# Editing a nanobody against a DUF2794 domain-containing protein

The target is a DUF2794 domain-containing protein from Alphaproteobacteria.

Target sequence: MKNINTISHKNINKSNLYFTRKEFSKILNYYSLGVAKGNWRDYSINFTKYEAYFHFYKNTSEKPSISIIKNKSKKNNFRVYYGFREPLFSNKLENLFSYINRKNIRLIKR

Starting nanobody, numbered sequentially along its chain: QVQLQESGGGLVQAGGSLRLSCAASGSIEDFDLLGWYRQAPGKQRELVAVIVDDTLNYADSVKGRFTISRDNAKNTVYLQMDSLRPEDTAVYYCNALRYDYFLEHYWGQGTQVTVSS

In silico complex, binder last:
Amino acid sequence: MKNINTISHKNINKSNLYFTRKEFSKILNYYSLGVAKGNWRDYSINFTKYEAYFHFYKNTSEKPSISIIKNKSKKNNFRVYYGFREPLFSNKLENLFSYINRKNIRLIKR
Amino acid sequence: QVQLQESGGGLVQAGGSLRLSCAASGSIEDFDLLGWYRQAPGKQRELVAVIVDDTLNYADSVKGRFTISRDNAKNTVYLQMDSLRPEDTAVYYCNALRYDYFLEHYWGQGTQVTVSS
């Protein structure tokens, strides 16, 4: 199973950047709504010293369709990539979700 | 560490019903995501149904036919599958995720569901 979320149990690295529980819950909820609509089928999660990543995948491609990224910036510490487009930065996850929704609206309204 | 074990799979005629169970070796009450995925031979794994913060979501292909539920007292997640079709044939996997200071992500071993016409 490729792109399976096989993140190691109890993978605590004190120097890594993580989502807070509230942030994680918001992204998970948004992810699950998109699955119900057929927008994506899977996810992956990764943490590094400088950034935390949550990726959504539509197919088995190695490239995610959506990437939500948290960084250490004091302002606009979140960004989202929608495919190959330039990222949107914000200090609120809800703004990233609205951005994704706007990009999808053409397909849904038809 | 939590272990997940699926059961309830088998061979069933089209139009029939099955109930899958996913028994956890520990409490499931505090999990952030409980779900069912499936993978047919030669196809990509896909989500079937998920519970996130008591919100239930289903893939479009199963809405109205499948119901996800949980019983916290029995540490079990269920997938009731009604009006089964041959295209529902797959290995069904239970999935659970808990995010409390660190990420815990668990998968079951899978149970085969085969729907014949």

All structures and binding effects here come from computation, with nothing measured.

## The CDR3 and CDR1 loops

Y99R+F102L on the binder: predicted binding falls relative to the starting design, our first reference. In CDR3, Tyr99 hydrogen-bonds to the backbone of target Phe19 and nestles among Phe19, Arg21, Phe24 and Phe47, while binder Phe102 lies against target Lys10 and Ile12. Arginine may be a poor match for an aromatic patch that already holds a positive charge. However, the variant cannot be placed reliably on the target, and either edit could be responsible.

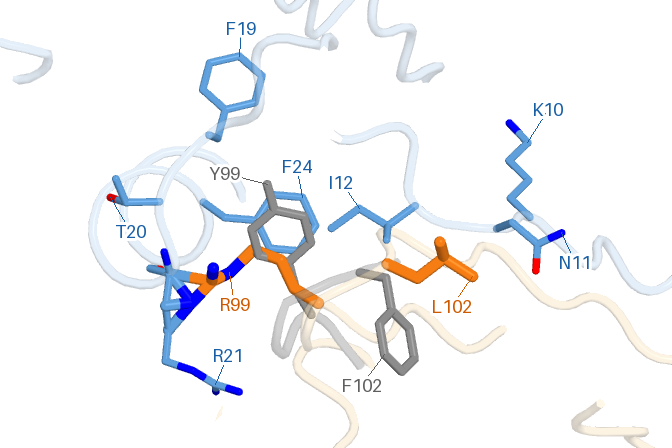
Y99R+F102L, with old side chains in gray, new ones in orange and target residues, including Lys10, Ile12, Phe19, Arg21 and Phe24, in blue. Each close-up shows one of several predicted models, with close polar atoms joined by dashes; the text goes by what most predictions agree on, which may be fewer bonds.

For binding to the target, L33R+Y106S is predicted to be detrimental. Leu33 in CDR1 rests against target Leu28, whereas Tyr106 in CDR3 has no consistent partner. No dependable binding geometry emerges after the edits. Putting a charge into a leucine-to-leucine contact is the likelier cause, although Tyr106 could matter to the nanobody's own structure.

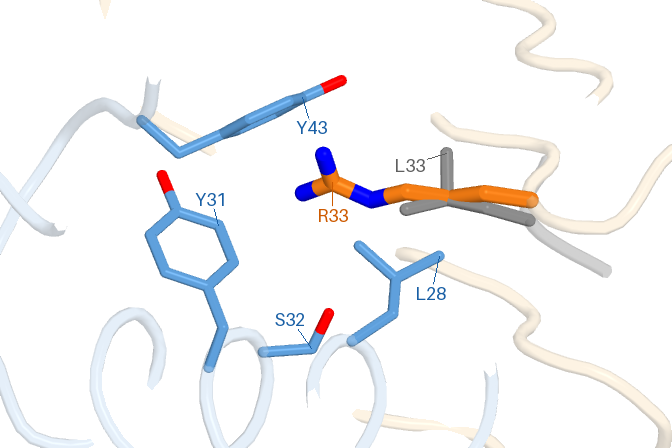
L33R beside target Leu28, Tyr31, Ser32 and Tyr43.

In the model, L33Y+L97F probably leaves the nanobody binding less tightly. Binder Leu33 meets target Leu28, and Leu97 in CDR3 meets target Phe24 and Tyr43. Both replacements add bulky, rigid rings that may crowd this patch, but the variant's placement is too uncertain to show a clash.

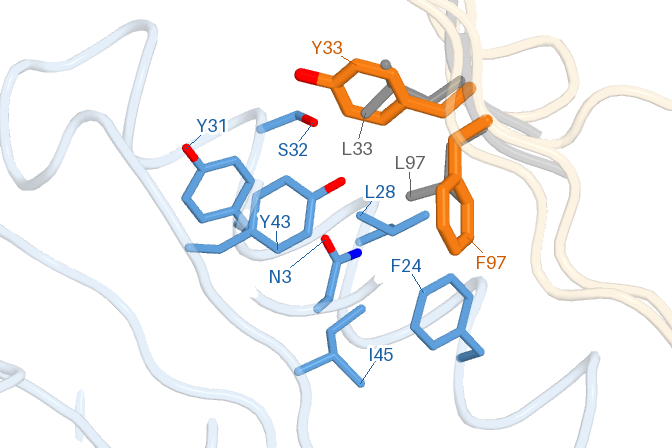
L33Y+L97F among target Phe24, Leu28, Tyr31 and Tyr43.

Introducing Y99I into the binder lowers its predicted affinity. This single edit isolates the tyrosine. Isoleucine is hydrophobic, but it has neither a broad ring for the target's phenylalanines nor a hydroxyl for the backbone of target Phe19. Either loss could matter, and there is no trustworthy model of the new complex to distinguish them.

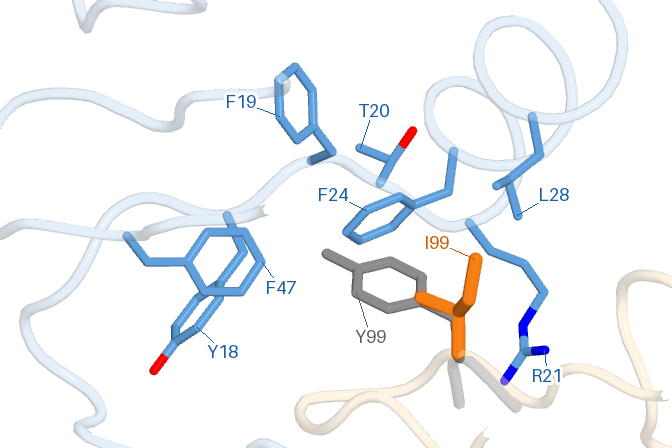
Y99I with target Phe19, Arg21, Phe24 and Phe47.

Variant Y99L+F102Y shows a loss in computed affinity. Leucine also lacks the ring and hydroxyl of binder Tyr99, and the second edit adds a hydroxyl to the ring that touches target Lys10 and Ile12. The new contacts cannot be assigned. Still, three weaker variants now share the removal of Tyr99, suggesting that it anchors the loop.

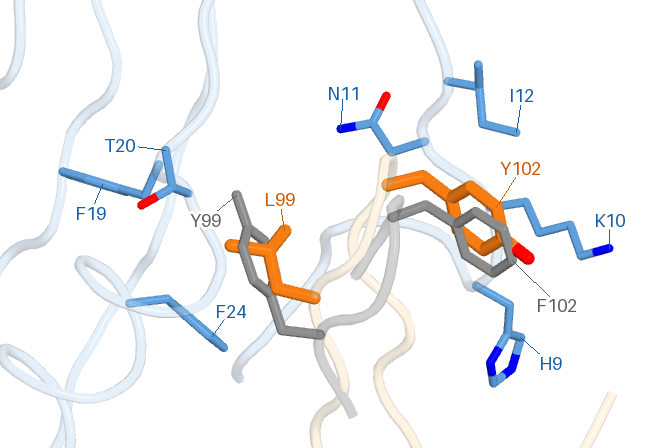
Y99L+F102Y near target Lys10, Ile12, Phe19 and Phe24.

Per the model, D32Y probably lowers affinity for the target. Asp32 in CDR1 only grazes target Leu28, and the variant has no well-defined position on the target, so contacts do not explain the loss. The aspartate's negative charge might be useful near target Arg21, or tyrosine might be too large.

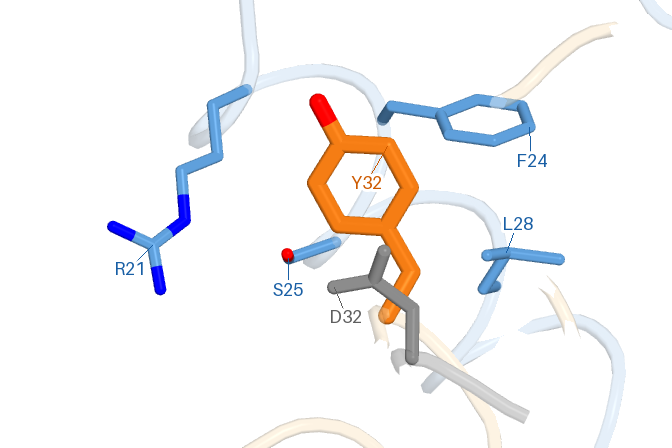
D32Y alongside target Arg21, Phe24, Ser25 and Leu28.

## CDR2 and the later part of CDR3

Y58R+Y106P on the binder: predicted binding is about level with the reference, which remains the starting design. Position 58 in CDR2 merely brushes target Ala36 as either tyrosine or arginine, and binder position 106 has no regular partner before or after. The nanobody shifts, bringing its Asp32 against target Phe24. Such drastic edits are probably tolerated because neither position contributes much to the interface.

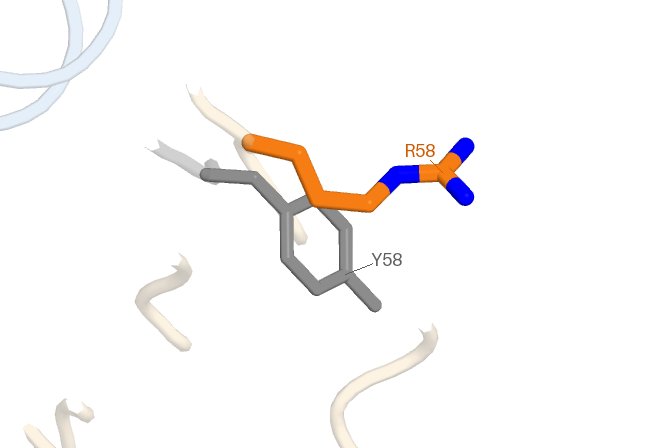
Y58R, with no target residue near enough to be drawn.

For binding to the target, E104K is expected to be detrimental. Glu104 in CDR3 makes no lasting contact, and the lysine variant cannot be positioned with confidence, so the contacts offer no explanation. One possibility is that reversing the charge is unfavorable near target Lys10, since electrostatic forces act without direct touch.

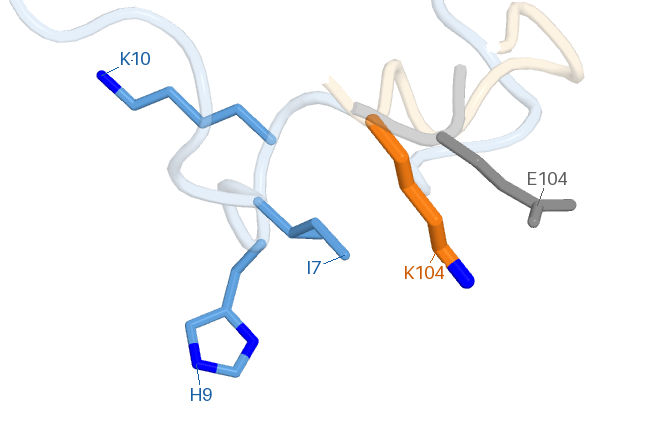
E104K with target Ile7, His9 and Lys10.

N57Y+F102V is predicted to leave the nanobody binding far more tightly, and this variant becomes the reference. Asn57 in CDR2 hydrogen-bonds to target Ser32 and touches Ala36. Its replacement, Tyr57, lies across Ser32 and Leu33 of the target helix and hydrogen-bonds to Asn29, including its backbone. In CDR3, Val102 keeps the contact with target Ile12 and exchanges Lys10 for His9.

The nanobody also shifts: its Gln44, Leu97 and Tyr101 gain packing against target Arg41, Leu28 and Tyr18, respectively. Binder Arg45 loses its salt bridge to target Asp42, and binder Leu97 leaves target Tyr43. Tyrosine's combination of reach, flat surface and hydrogen bonding plausibly suits the helix, but the two edits cannot be credited separately.

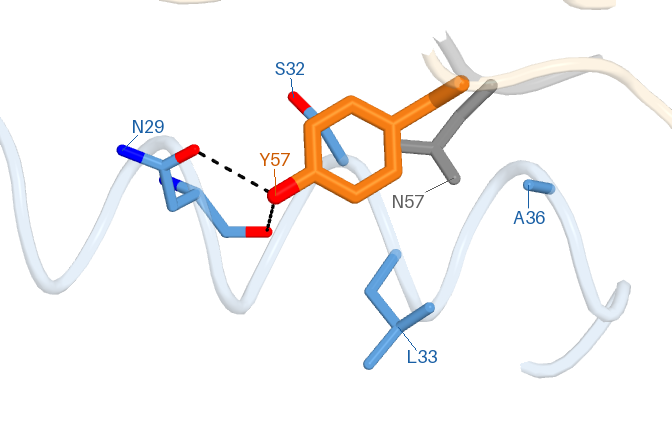
N57Y against target Asn29, Ser32, Leu33 and Ala36.

## CDR3 and the target strand

Introducing L103V into the binder keeps its predicted affinity about the same, and the edit is not retained. Leu103 contacts target Phe24 and Ile45, while the shorter valine contacts the strand residues Ile45 and Phe47. Binder Arg45 recovers its salt bridge, and binder Leu97 and His105 settle against target Tyr43. In exchange, binder Leu97 and Tyr99 lose packing with target Leu28 and Arg21, respectively. These changes appear to cancel.

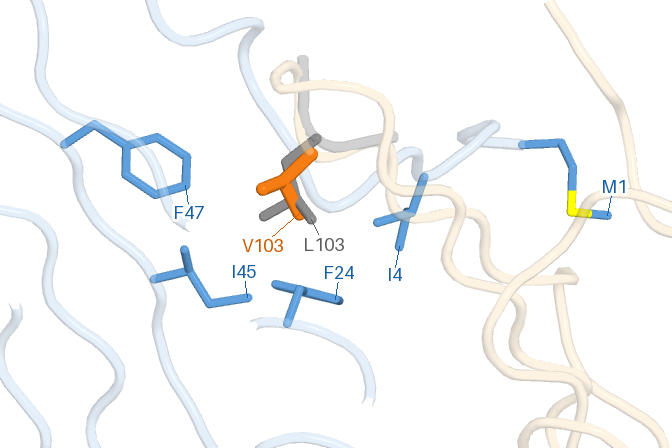
L103V beside target Phe24, Ile45 and Phe47.

Variant L97W shows a large loss in computed affinity. Binder Leu97 touches target Phe24 and Leu28, whereas tryptophan leaves Phe24 and spreads over Leu28, Tyr31 and Tyr43. Some contacts appear elsewhere, including a salt bridge from binder Asp32 to target Arg21. But binder Leu33 loses target Leu28, binder Gln44 loses target Arg41, and binder Tyr99 no longer packs against target Phe19. The large ring seems to disturb its neighbors, consistent with the weaker variant containing Phe97.

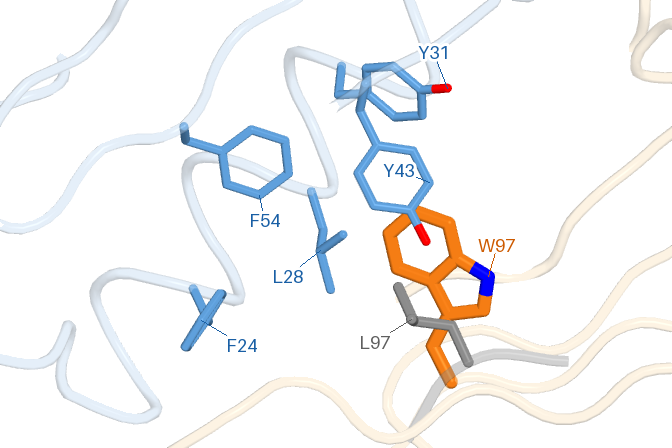
L97W among target Phe24, Leu28, Tyr31, Tyr43 and Phe54.

Per the model, D100H+H105D sharply lowers affinity. Binder Asp100 forms a salt bridge with target Arg21, which histidine hardly reaches. Binder His105 has only a glancing contact with target Tyr43, and aspartate trades it for an equally faint one with Ile7. Binder Tyr101 also loses target Tyr18 and Thr20, and binder Gln44 loses target Arg41. The broken salt bridge is a reasonable suspect, though the edits are not tested apart.

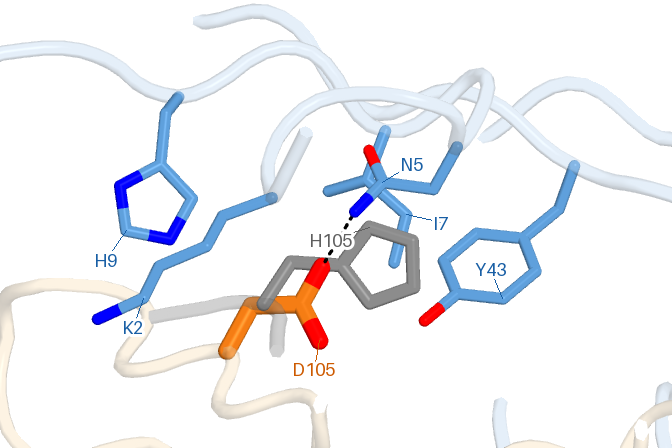
H105D with target Asn5, Ile7, His9 and Tyr43.

L103V+H105E on the binder: predicted binding rises, and both edits enter the reference. Val103 again trades target Phe24 for Phe47 while keeping Ile45, and Glu105 hydrogen-bonds to target Tyr43, which the histidine only skims. Binder Leu97 moves from target Leu28 to Tyr43, and binder Tyr101 loses target Thr20.

Because L103V alone is neutral against the same reference, the gain points to H105E, at least in the presence of Val103. Glutamate is one carbon longer than aspartate, which may let its carboxylate reach the target tyrosine's hydroxyl.

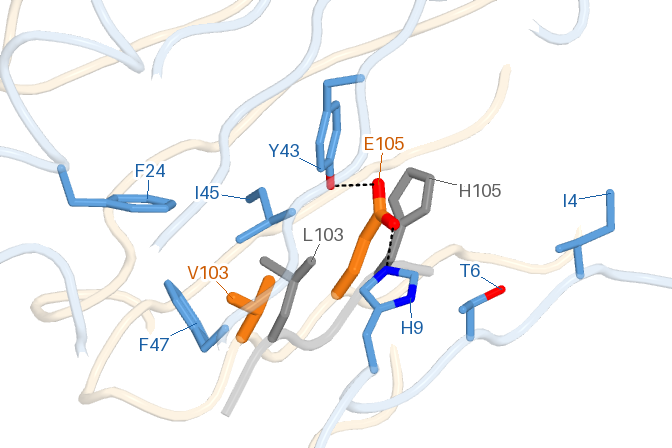
L103V+H105E facing target Phe24, Tyr43, Ile45 and Phe47.

## Along the target helix

For binding to the target, Y57S+D100S is predicted to be strongly detrimental. Binder Ser57 hydrogen-bonds to the backbone of target Ser32 but lacks the tyrosine's packing and its bonds to target Asn29. Binder Ser100 gives up the salt bridge to target Arg21, which pairs with binder Asp32 instead. Binder Asp53, Tyr101 and Tyr106 also lose target Asn29, Ile12 and Ile7, respectively. Serine is probably too short for one role and lacks the charge for the other, though each edit's share is unknown.

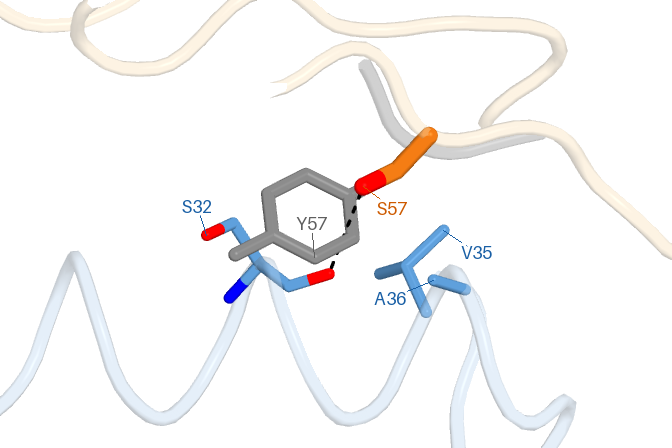
Y57S near target Ser32, Val35 and Ala36, with the old binder laid onto the new pose.

In the model, L56I probably leaves the nanobody binding more tightly, and this variant becomes the reference. Neither leucine nor isoleucine at this CDR2 position holds a steady contact with the target, so contacts do not explain the gain. Isoleucine branches closer to the backbone and might help position the adjacent Tyr57, but that is conjecture.

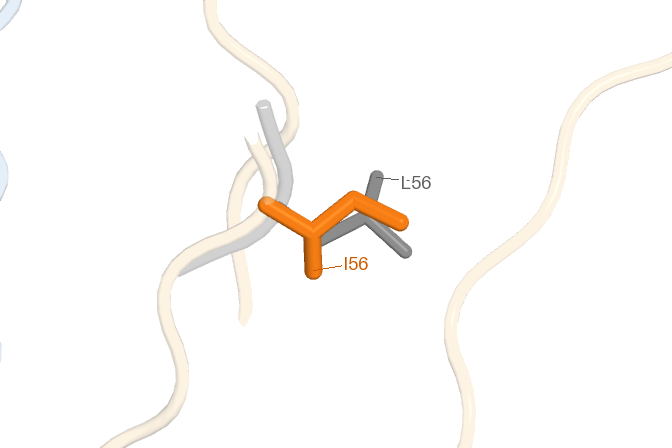
L56I, with no target residue close enough to appear.

Introducing D53G into the binder leaves its predicted affinity about unchanged, so the reference keeps Asp53. This CDR2 aspartate hydrogen-bonds to target Ser25, while glycine makes no persistent contact. The bond may be worth little because water can satisfy both partners when they are apart.

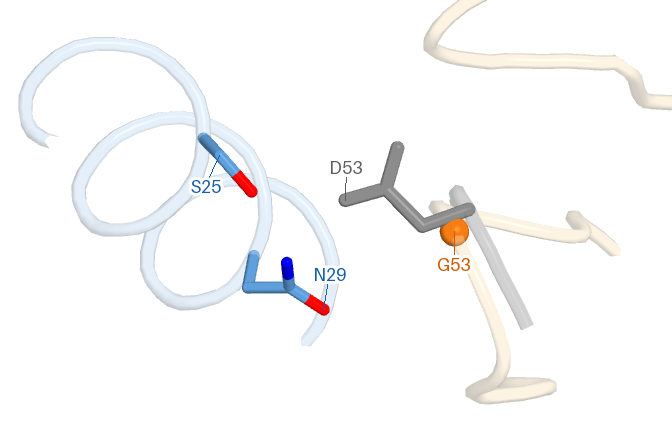
D53G beside target Ser25 and Asn29.

## The whole interface

The best design carries L56I+N57Y+F102V+L103V+H105E. It is predicted to bind far better than the starting nanobody, and its interface is modelled with confidence.

Final sequence: QVQLQESGGGLVQAGGSLRLSCAASGSIEDFDLLGWYRQAPGKQRELVAVIVDDTIYYADSVKGRFTISRDNAKNTVYLQMDSLRPEDTAVYYCNALRYDYVVEEYWGQGTQVTVSS

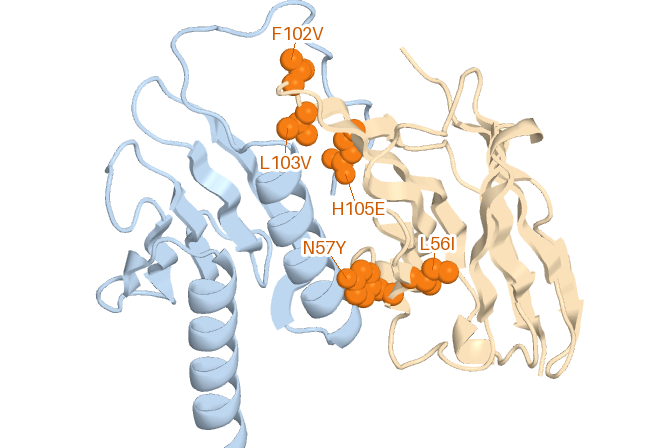
The final complex, with the target in pale blue, the binder in pale orange and side chains that differ from the start as orange spheres.

The predictions favor a binder that covers the target's hydrophobic surface without crowding it. Binder Tyr99 supplies a ring for target Phe19, Phe24 and Phe47, plus a hydrogen bond to the Phe19 backbone. Around it, moderate aliphatic side chains fit: binder Leu33 on target Leu28, and binder Leu97 on target Phe24 and Tyr43. Valine suffices at binder positions 102 and 103, against target Ile12 and Ile45.

Beyond this core, the predictions favor polar groups with enough reach: binder Tyr57 along target Asn29, Ser32 and Leu33, and binder Glu105 bonded to target Tyr43. Binder Asp100 pairs with target Arg21 and appears worth keeping, although the evidence for all three comes from paired edits. Isoleucine is preferred at binder position 56 despite having no direct partner.

The predictions argue against replacing binder Tyr99 with an aliphatic or basic residue, placing large rings at positions 32 or 97, or reversing the charge of Glu104. Variants that replace binder Leu33 or Asp100 also fare worse, always alongside another edit. Binder positions 53, 58 and 106 look more forgiving, at least toward glycine, arginine and proline, respectively.